# Designing a minibinder for a Brevundimonas lipocalin-like protein

The target is a lipocalin-like domain-containing protein from an unclassified Brevundimonas.

Target sequence: MKPSFAVIAVLASLAVAPRADAQATGLTGGWVHTGTQQELVIRSSIQFRSYSMPGDFNMGGTFGAGSPSNTVISTTPTPTRVTREMALIVREDGRFSWITEKSYPESATCDVRVRQEKLGQVTMSGSSATFNITKGSERAGRSCNDEVSESDRSNQTETYRVTRSGSTLRISDGTVTWTFTRHQE

Starting binder sequence: MQYRFNVPGYTLVVEVRRDGDVPLYSLVAFDEEGNVRARSTTRSKDTSLRFLIEFVLRFLRFVLR

Folding the sequences together gives this model.
């Protein structure tokens, strides 16, 4: 009985097994960043159409149903001085932990403080690092009140350009670059 | 009392509850599939529409980065 072509094809496919672990080699280690620089922070505003303000419609009642599209949300990337402290740990198998604490002014009397925690798998393609976030969270608070916000960042992917030079790792999202230094125990 | 805001990718629901001395504002963001993706809470004696809108706008800056 001659071996079938399908058996040979299966063996050939084993020879092309993924090299995900080797793809993360340049990122392996503990990395820290602390700094302040200008970043684009989204600012939102609501615009009502001139002749459809809720006050003109509100005859002293609240309506539970959706209203007509008379409200416009505008978003504007706004240059803002952001202070960041970040720790990134990448294991040899590509598992990562990335913790960010950042703060920026919302007003003259109120700062926003944000903590992000991301876990998952990172892979490299050339100088591009893709962080597949399997578990992620973001929590924000303010210095001027008890307002707390939380969001789920799980099951998301983030891609950055990465350049390493010795004990320095630079990570960029295209608009800002963070310089990390290697952290030793 | 509830307020709804539709933004790209999300439906935002704000609830104002008066179950204590100071009203509790709760905001929940639902994605297009109905899953909760984010939330925010605060207590405030200010019950004006302006406060409500500003609460939503602060939330959007946090969520949209």
């Amino acid at each position: 009985m001659k071996p079938s072509f399908a058996v040979i094809a299966v063996l050939a496919s084993l020879a092309v097994a993924p090299r995900a672990d080797a793809q993360a080699t340049g990122l392996t280690g503990g990395w820290v960043h602390t700094g302040t620089q200008q970043e684009l922070v989204i600012r939102s505003s609501i615009q009502f159409r001139s002749y459809s303000m809720p006050g003109d419609f509100n005859m002293g009642g609240t309506f539970g149903a959706g209203s007509p599209s008379n409200t416009v949300i505008s978003t504007t990337p706004t240059p803002t001085r952001v202070t960041r402290e970040m720790a990134l740990i990448v294991r040899e198998d590509g598992r990562f932990s990335w913790i960010t604490e950042k703060s920026y002014p919302e007003s003259a009397t109120c700062d926003v403080r944000v903590r992000q925690e991301k876990l998952g798998q990172v892979t490299m393609s050339g100088s591009s690092a893709t962080f597949n976030i399997t578990k992620g969270s973001e929590r924000a608070g303010r210095s001027c009140n008890d307002e707390v916000s939380e969001s789920d960042r799980s099951n998301q992917t983030e891609t950055y350009r990465v350049t390493r030079s010795g004990s320095t790792l630079r990570i960029s999202d295209g608009t800002v670059t963070w310089t990390f230094t290697r952290h030793q125990e | 009392m509830q307020y709804r805001f539709n933004v790209p990718g999300y439906t935002l629901v704000v609830e104002v509850r008066r179950d204590g001395d100071v009203p509790l504002y709760s905001l929940v963001a639902f994605d297009e599939e109905g899953n909760v993706r984010a939330r925010s809470t605060t207590r405030s004696k200010d019950t004006s529409l302006r406060f409500l809108i500003e609460f939503v706008l602060r939330f959007l800056r946090f969520v949209l980065r």

All structures and binding changes described here are computational predictions, not laboratory observations.

## The binder's fourth strand and helix

The first design introduces p.Thr41Lys into the binder's fourth strand, and predicted binding stays about level with the starting sequence, which remains the incumbent, or best design so far. Thr41 forms a backbone-to-backbone hydrogen bond with target Val148. Lysine preserves it and also rests against the valine. Pairing between strands uses main-chain atoms, which may explain why the side chain matters little.

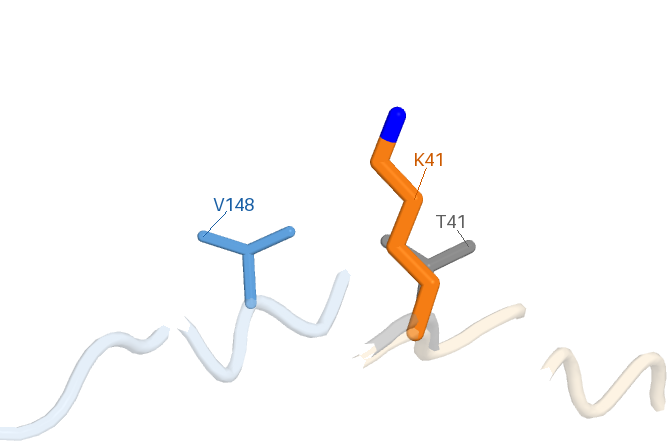
Binder mutation p.Thr41Lys near target Val148, with the old side chain in gray, the new one in orange and target residues in blue. In every panel, a dashed line is a polar contact in that particular model; the discussion ignores those that don't recur across predictions.

In the binder's helix, p.Phe62Gln is predicted to diminish binding sharply, and the incumbent stands. The phenylalanine lies across target Glu138, Arg139, Ala140, Ser149, Glu150 and Ser151; with glutamine, the complex can no longer be modelled reliably. Though mostly polar, these target residues have carbon-rich portions that a flat ring can cover. A flexible amide is probably a poor substitute.

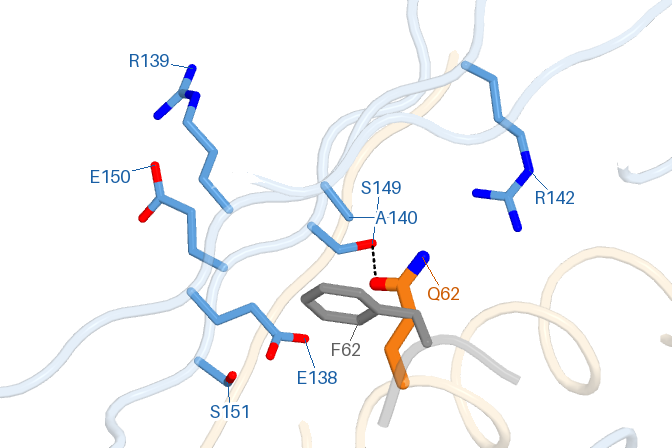
Mutation p.Phe62Gln near target Glu138 to Ala140, Arg142 and Ser149 to Ser151.

Another helix mutation, p.Phe59Tyr, is expected to hurt badly and is dropped. Phe59 has no consistent contact with the target, yet adding a hydroxyl leaves the binder without a dependable placement. The contacts do not explain this. One possibility is that the ring occupies a tight, nonpolar space where a hydroxyl cannot find a partner.

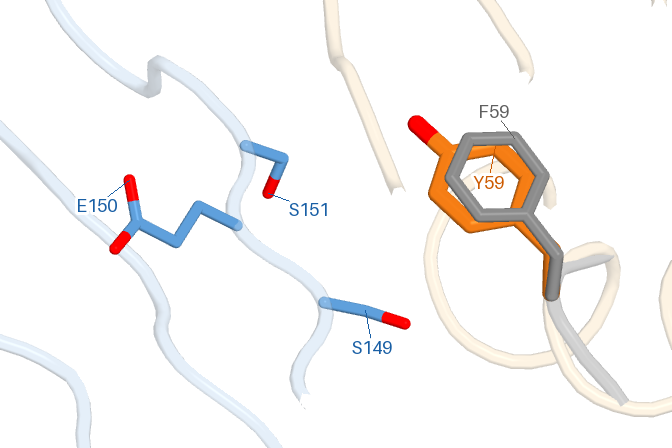
Mutation p.Phe59Tyr with target Ser149, Glu150 and Ser151.

Reversing a charge on the helix with p.Arg61Glu is predicted to boost binding, making this design the incumbent. The arginine touches target Ile42 and Arg43 and forms a salt bridge with Glu106, but puts its positive charge beside that of Arg43. Glutamate instead forms a salt bridge with target Arg43 and hydrogen-bonds to the backbone of Ser44, while coming near the like-charged Glu106. Complementing Arg43 and Ser44 seems to outweigh that cost. Elsewhere, binder Phe5 gains contact with target Phe63, and binder Val7 leaves target Ile73.

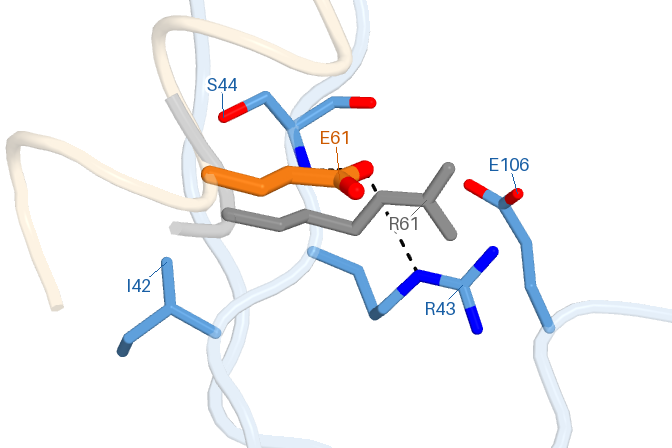
Mutation p.Arg61Glu among target Ile42, Arg43, Ser44 and Glu106.

## Beside the target's acidic loop

On the fourth strand, p.Thr42Arg is expected to help and is carried forward. Threonine hydrogen-bonds to target Asp146 and touches Glu147. The longer arginine lies along Asn145, Asp146 and Glu147, forming salt bridges with the acidic residues. Both its charge and its wider coverage of the loop could contribute, and this comparison alone cannot separate them.

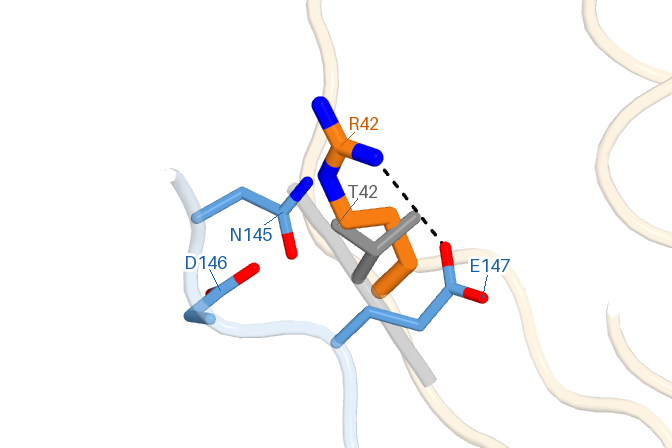
Mutation p.Thr42Arg beside target Asn145, Asp146 and Glu147.

Predicted binding hardly moves with p.Phe55Tyr in the helix, so the incumbent keeps phenylalanine. Either ring leans on target Glu147. Nearby polar contacts rearrange: binder Arg37 trades its salt bridge with target Asp152 for a hydrogen bond to Ser151, and binder Arg42 loses its bridge to target Asp146. The hydroxyl tolerated here was costly at position 59, so the same mutation must be judged in each setting.

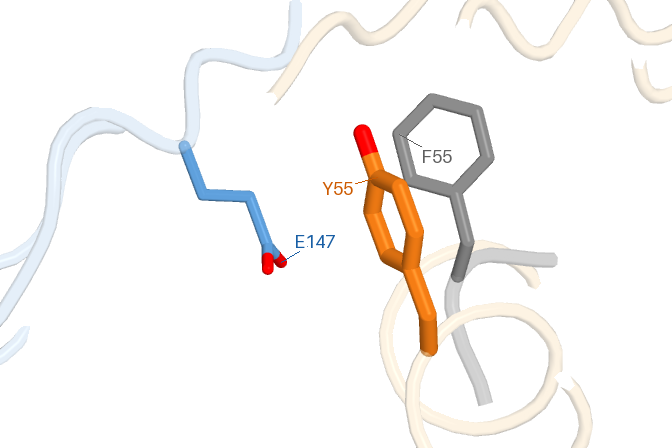
Mutation p.Phe55Tyr beside target Glu147.

Back on the strand, p.Arg42Leu is expected neither to help nor to hurt, and arginine stays. Leucine cannot form salt bridges, but it still covers target Asn145, Asp146 and Glu147. This suggests that arginine's advantage over threonine comes largely from covering the loop, with charge being dispensable.

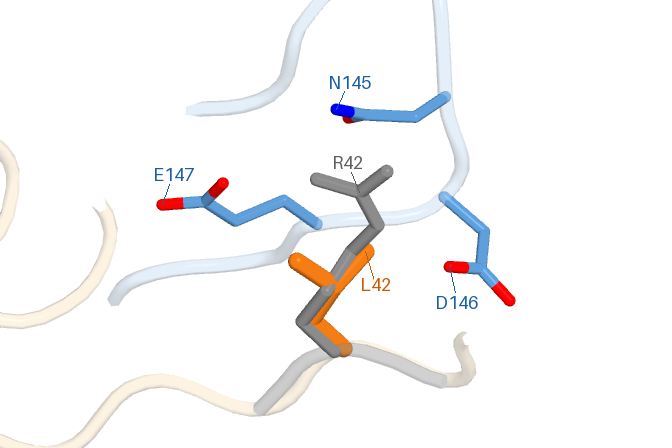
Mutation p.Arg42Leu beside target Asn145, Asp146 and Glu147.

## The C-terminal end of the helix

At the binder's C-terminus, p.Arg65Gln is predicted to boost binding and joins the incumbent. Arginine touches target Ile42 and forms a salt bridge with Glu138, but also sits near the positively charged Lys102 and Arg153. Glutamine stays against Ile42 and hydrogen-bonds to its backbone. Relief from repulsion, together with the new bond, plausibly more than repays the lost salt bridge.

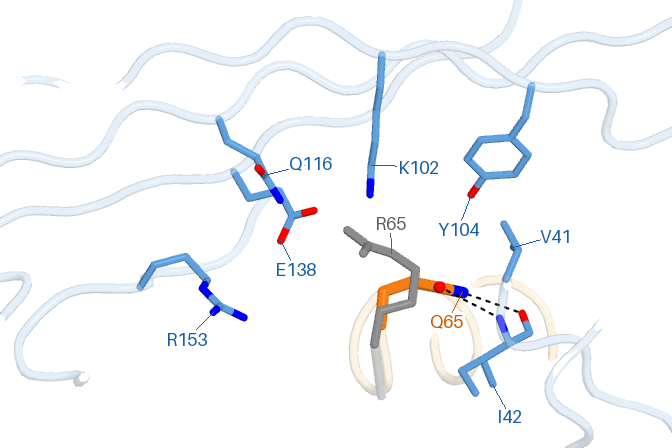
Mutation p.Arg65Gln near target Ile42, Lys102, Glu138 and Arg153.

A large loss of binding is predicted for p.Glu61Tyr, which is discarded. In the incumbent, glutamate pairs with target Arg43 and hydrogen-bonds to both the backbone and side chain of Ser44. Tyrosine touches target Ile42, Ser44 and Thr75 but makes none of those polar interactions. The binder shifts, and its Leu57 loses a backbone hydrogen bond to target Ser44. New bonds from the binder's backbone to target Arg153 evidently do not compensate. Of the residues tried at position 61, the compact, acidic one seems the best match.

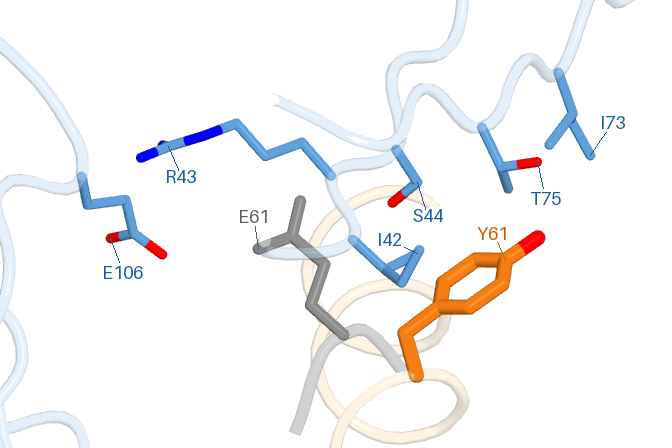
Mutation p.Glu61Tyr near target Ile42, Arg43, Ser44, Thr75 and Glu106.

## The helix along the target's hydrophobic patch

The helix mutation p.Ile53Leu leaves predicted binding essentially unchanged and is not adopted. Isoleucine and leucine both nestle against target Ile46 and Phe63. They have the same size and similar hydrophobicity, and this surface appears indifferent to where the side chain branches.

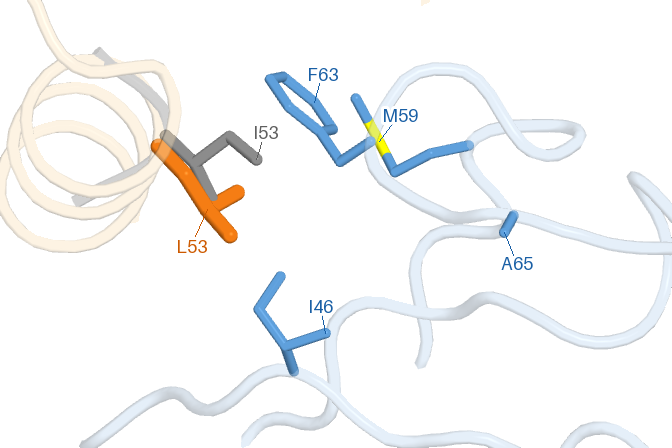
Mutation p.Ile53Leu near target Ile46, Met59, Phe63 and Ala65.

One helical turn along, p.Leu57Ala is expected to help, and this design takes over as the incumbent. Leucine touches target Ser45, Ile46 and Ile73, and its backbone hydrogen-bonds to Ser44. Alanine retains only the isoleucine contacts, but other binder residues gain partners: Tyr3 reaches target Phe63, Ile53 reaches Thr71, and Glu54 reaches Ile46. The smaller side chain may let the helix settle more snugly, so trimming one residue can improve the fit of its neighbors.

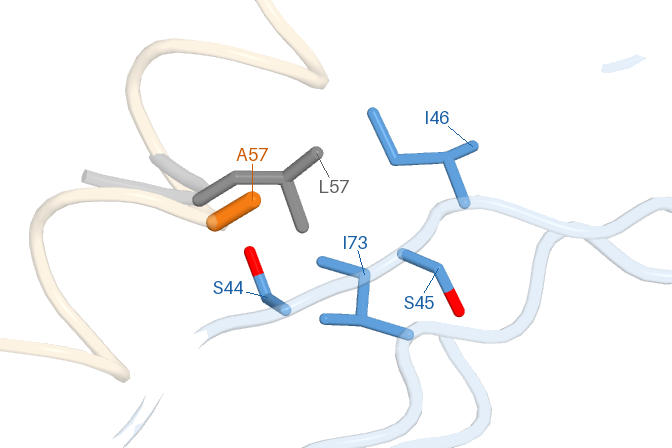
Mutation p.Leu57Ala near target Ser44, Ser45, Ile46 and Ile73.

With p.Leu49Ile, near the start of the helix, no appreciable change in binding is predicted, and leucine is retained. Both side chains meet target Phe63, although binder Leu64 loses touch with target Phe57 in this design. Either aliphatic shape seems adequate against the Phe63 ring.

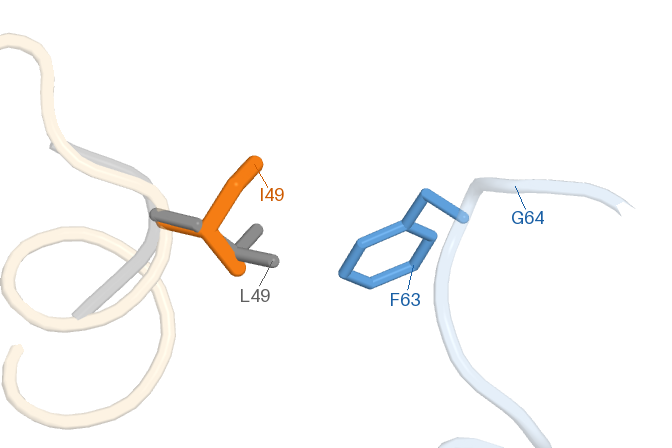
Mutation p.Leu49Ile near target Phe63 and Gly64.

At the helix's other end, p.Leu64Asn is predicted to bind about as well as the incumbent, which is kept. Leucine reaches target Ile42, Phe57 and Thr75, whereas the polar asparagine reaches only Ile42. Meanwhile binder Phe5 picks up target Phe57, and binder Glu61 picks up target Ile42. These gains may offset the loss, or position 64 may simply contribute little.

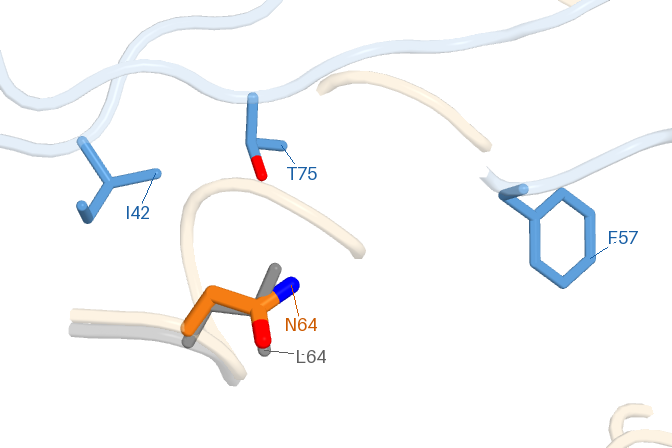
Mutation p.Leu64Asn near target Ile42, Phe57 and Thr75.

The mid-helix mutation p.Ala57Asp is expected to hurt, so alanine remains. Alanine sits against target Ile46 and Ile73. Aspartate keeps Ile46, gives up Ile73, and forms hydrogen bonds with Ser44 and the backbone of Ser45. The binder moves, pulling its Phe5 and Leu49 off target Phe63 and its Val7 off target Phe57, while making contacts elsewhere. A charged group beside hydrophobic residues is costly to strip of water, and the new bonds apparently cannot pay for that and the altered packing. Both leucine and aspartate may also be too large here.

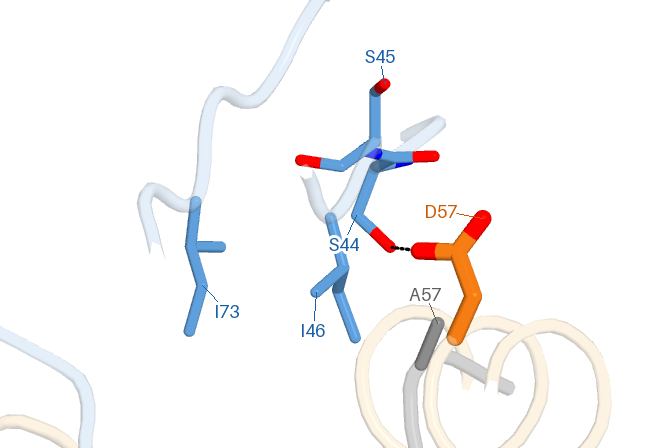
Mutation p.Ala57Asp near target Ser44, Ser45, Ile46 and Ile73.

## The paired strands and the helix face

In the fourth strand, p.Arg39Gln is expected to make little difference and is set aside. Both residues pair with target Glu150 through the backbone. The incumbent's arginine makes no salt bridge with that glutamate, which may be why removing its charge costs nothing evident.

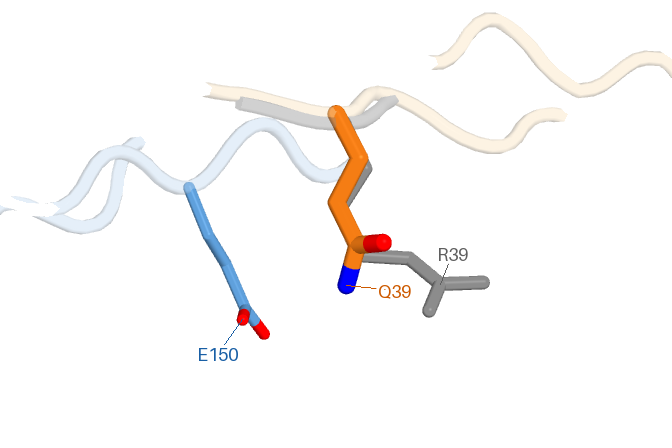
Mutation p.Arg39Gln opposite target Glu150.

Shortening a helix side chain with p.Ile53Val gives much the same predicted binding, so isoleucine stays. Valine keeps isoleucine's contacts with target Ile46, Phe63 and Thr71 and adds Met59 and Ile73. Touching more residues need not mean a better fit. Taken with the leucine design, this suggests that position 53 accepts a range of aliphatic side chains.

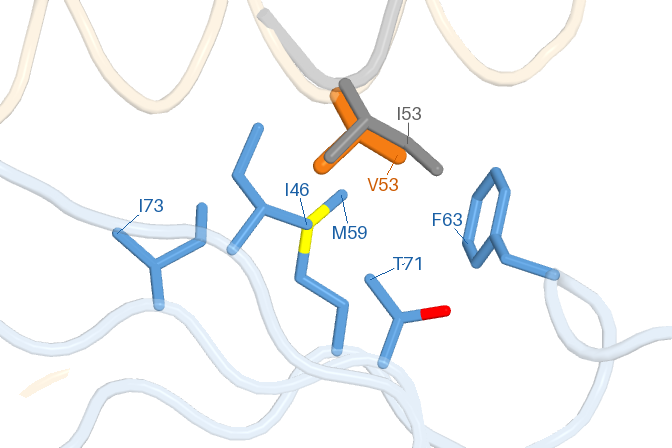
Mutation p.Ile53Val among target Ile46, Met59, Phe63, Thr71 and Ile73.

For the strand mutation p.Ala38Ser, the predicted effect is neutral, and the incumbent holds. Alanine rests against target Ser151; serine does too, and adds a hydrogen bond to it. Such a bond may merely replace those that both hydroxyls would otherwise make with water.

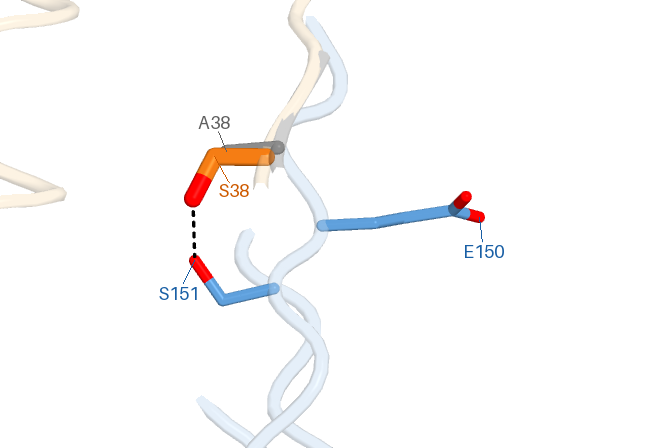
Mutation p.Ala38Ser near target Glu150 and Ser151.

Next door, p.Arg39Lys is predicted neither to boost nor to diminish binding, and is not kept. Lysine maintains arginine's backbone pairing with target Glu150 and also lies against that residue, while binder Tyr3 loses contact with target Phe63. With arginine, glutamine and lysine faring alike, the main chain probably does the work at position 39.

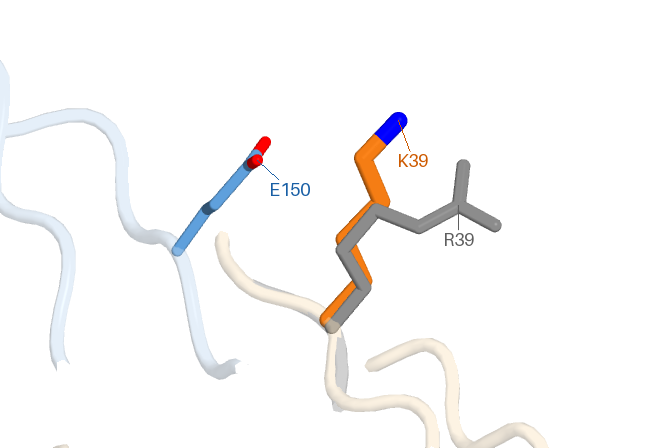
Mutation p.Arg39Lys opposite target Glu150.

## What the target wants from a binder

The best design overall combines p.Thr42Arg, p.Leu57Ala, p.Arg61Glu and p.Arg65Gln. It is predicted to bind far better than the starting sequence, and its interface is modelled with confidence.

Final binder sequence: MQYRFNVPGYTLVVEVRRDGDVPLYSLVAFDEEGNVRARSTRRSKDTSLRFLIEFVARFLEFVLQ

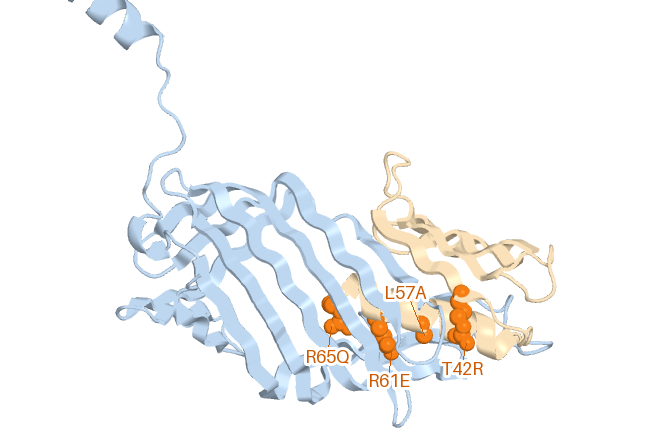
The whole final complex, with the target in pale blue, the binder in pale orange and side chains that differ from the start as orange spheres.

The predictions favor a binder strand whose residues 37, 39 and 41 pair through the backbone with target Asp152, Glu150 and Val148. The side chains tried at 38, 39 and 41 matter little. Position 42 does best with a residue large enough to cover target Asn145 to Glu147, whether arginine or leucine.

On the binder's helix, the predictions favor keeping Phe62 over the target surface around Ala140 and Ser149, and keeping Phe59 despite its lack of steady target contact. Position 61 prefers glutamate, facing target Arg43 and Ser44, and position 65 prefers neutral glutamine beside target Ile42. Small, nonpolar alanine at 57 suits target Ile46 and Ile73. Aliphatic residues at 49 and 53 meet target Phe63 with latitude in shape, while 55 accepts tyrosine and 64 accepts asparagine.

The predictions argue most strongly against glutamine at 62 and tyrosine at 59 or 61. They also disfavor leucine or aspartate at 57, and arginine at 61 or 65, where basic target residues lie close. An added hydrogen bond or salt bridge is not enough by itself: the side chain also has to suit the space and the charges around it.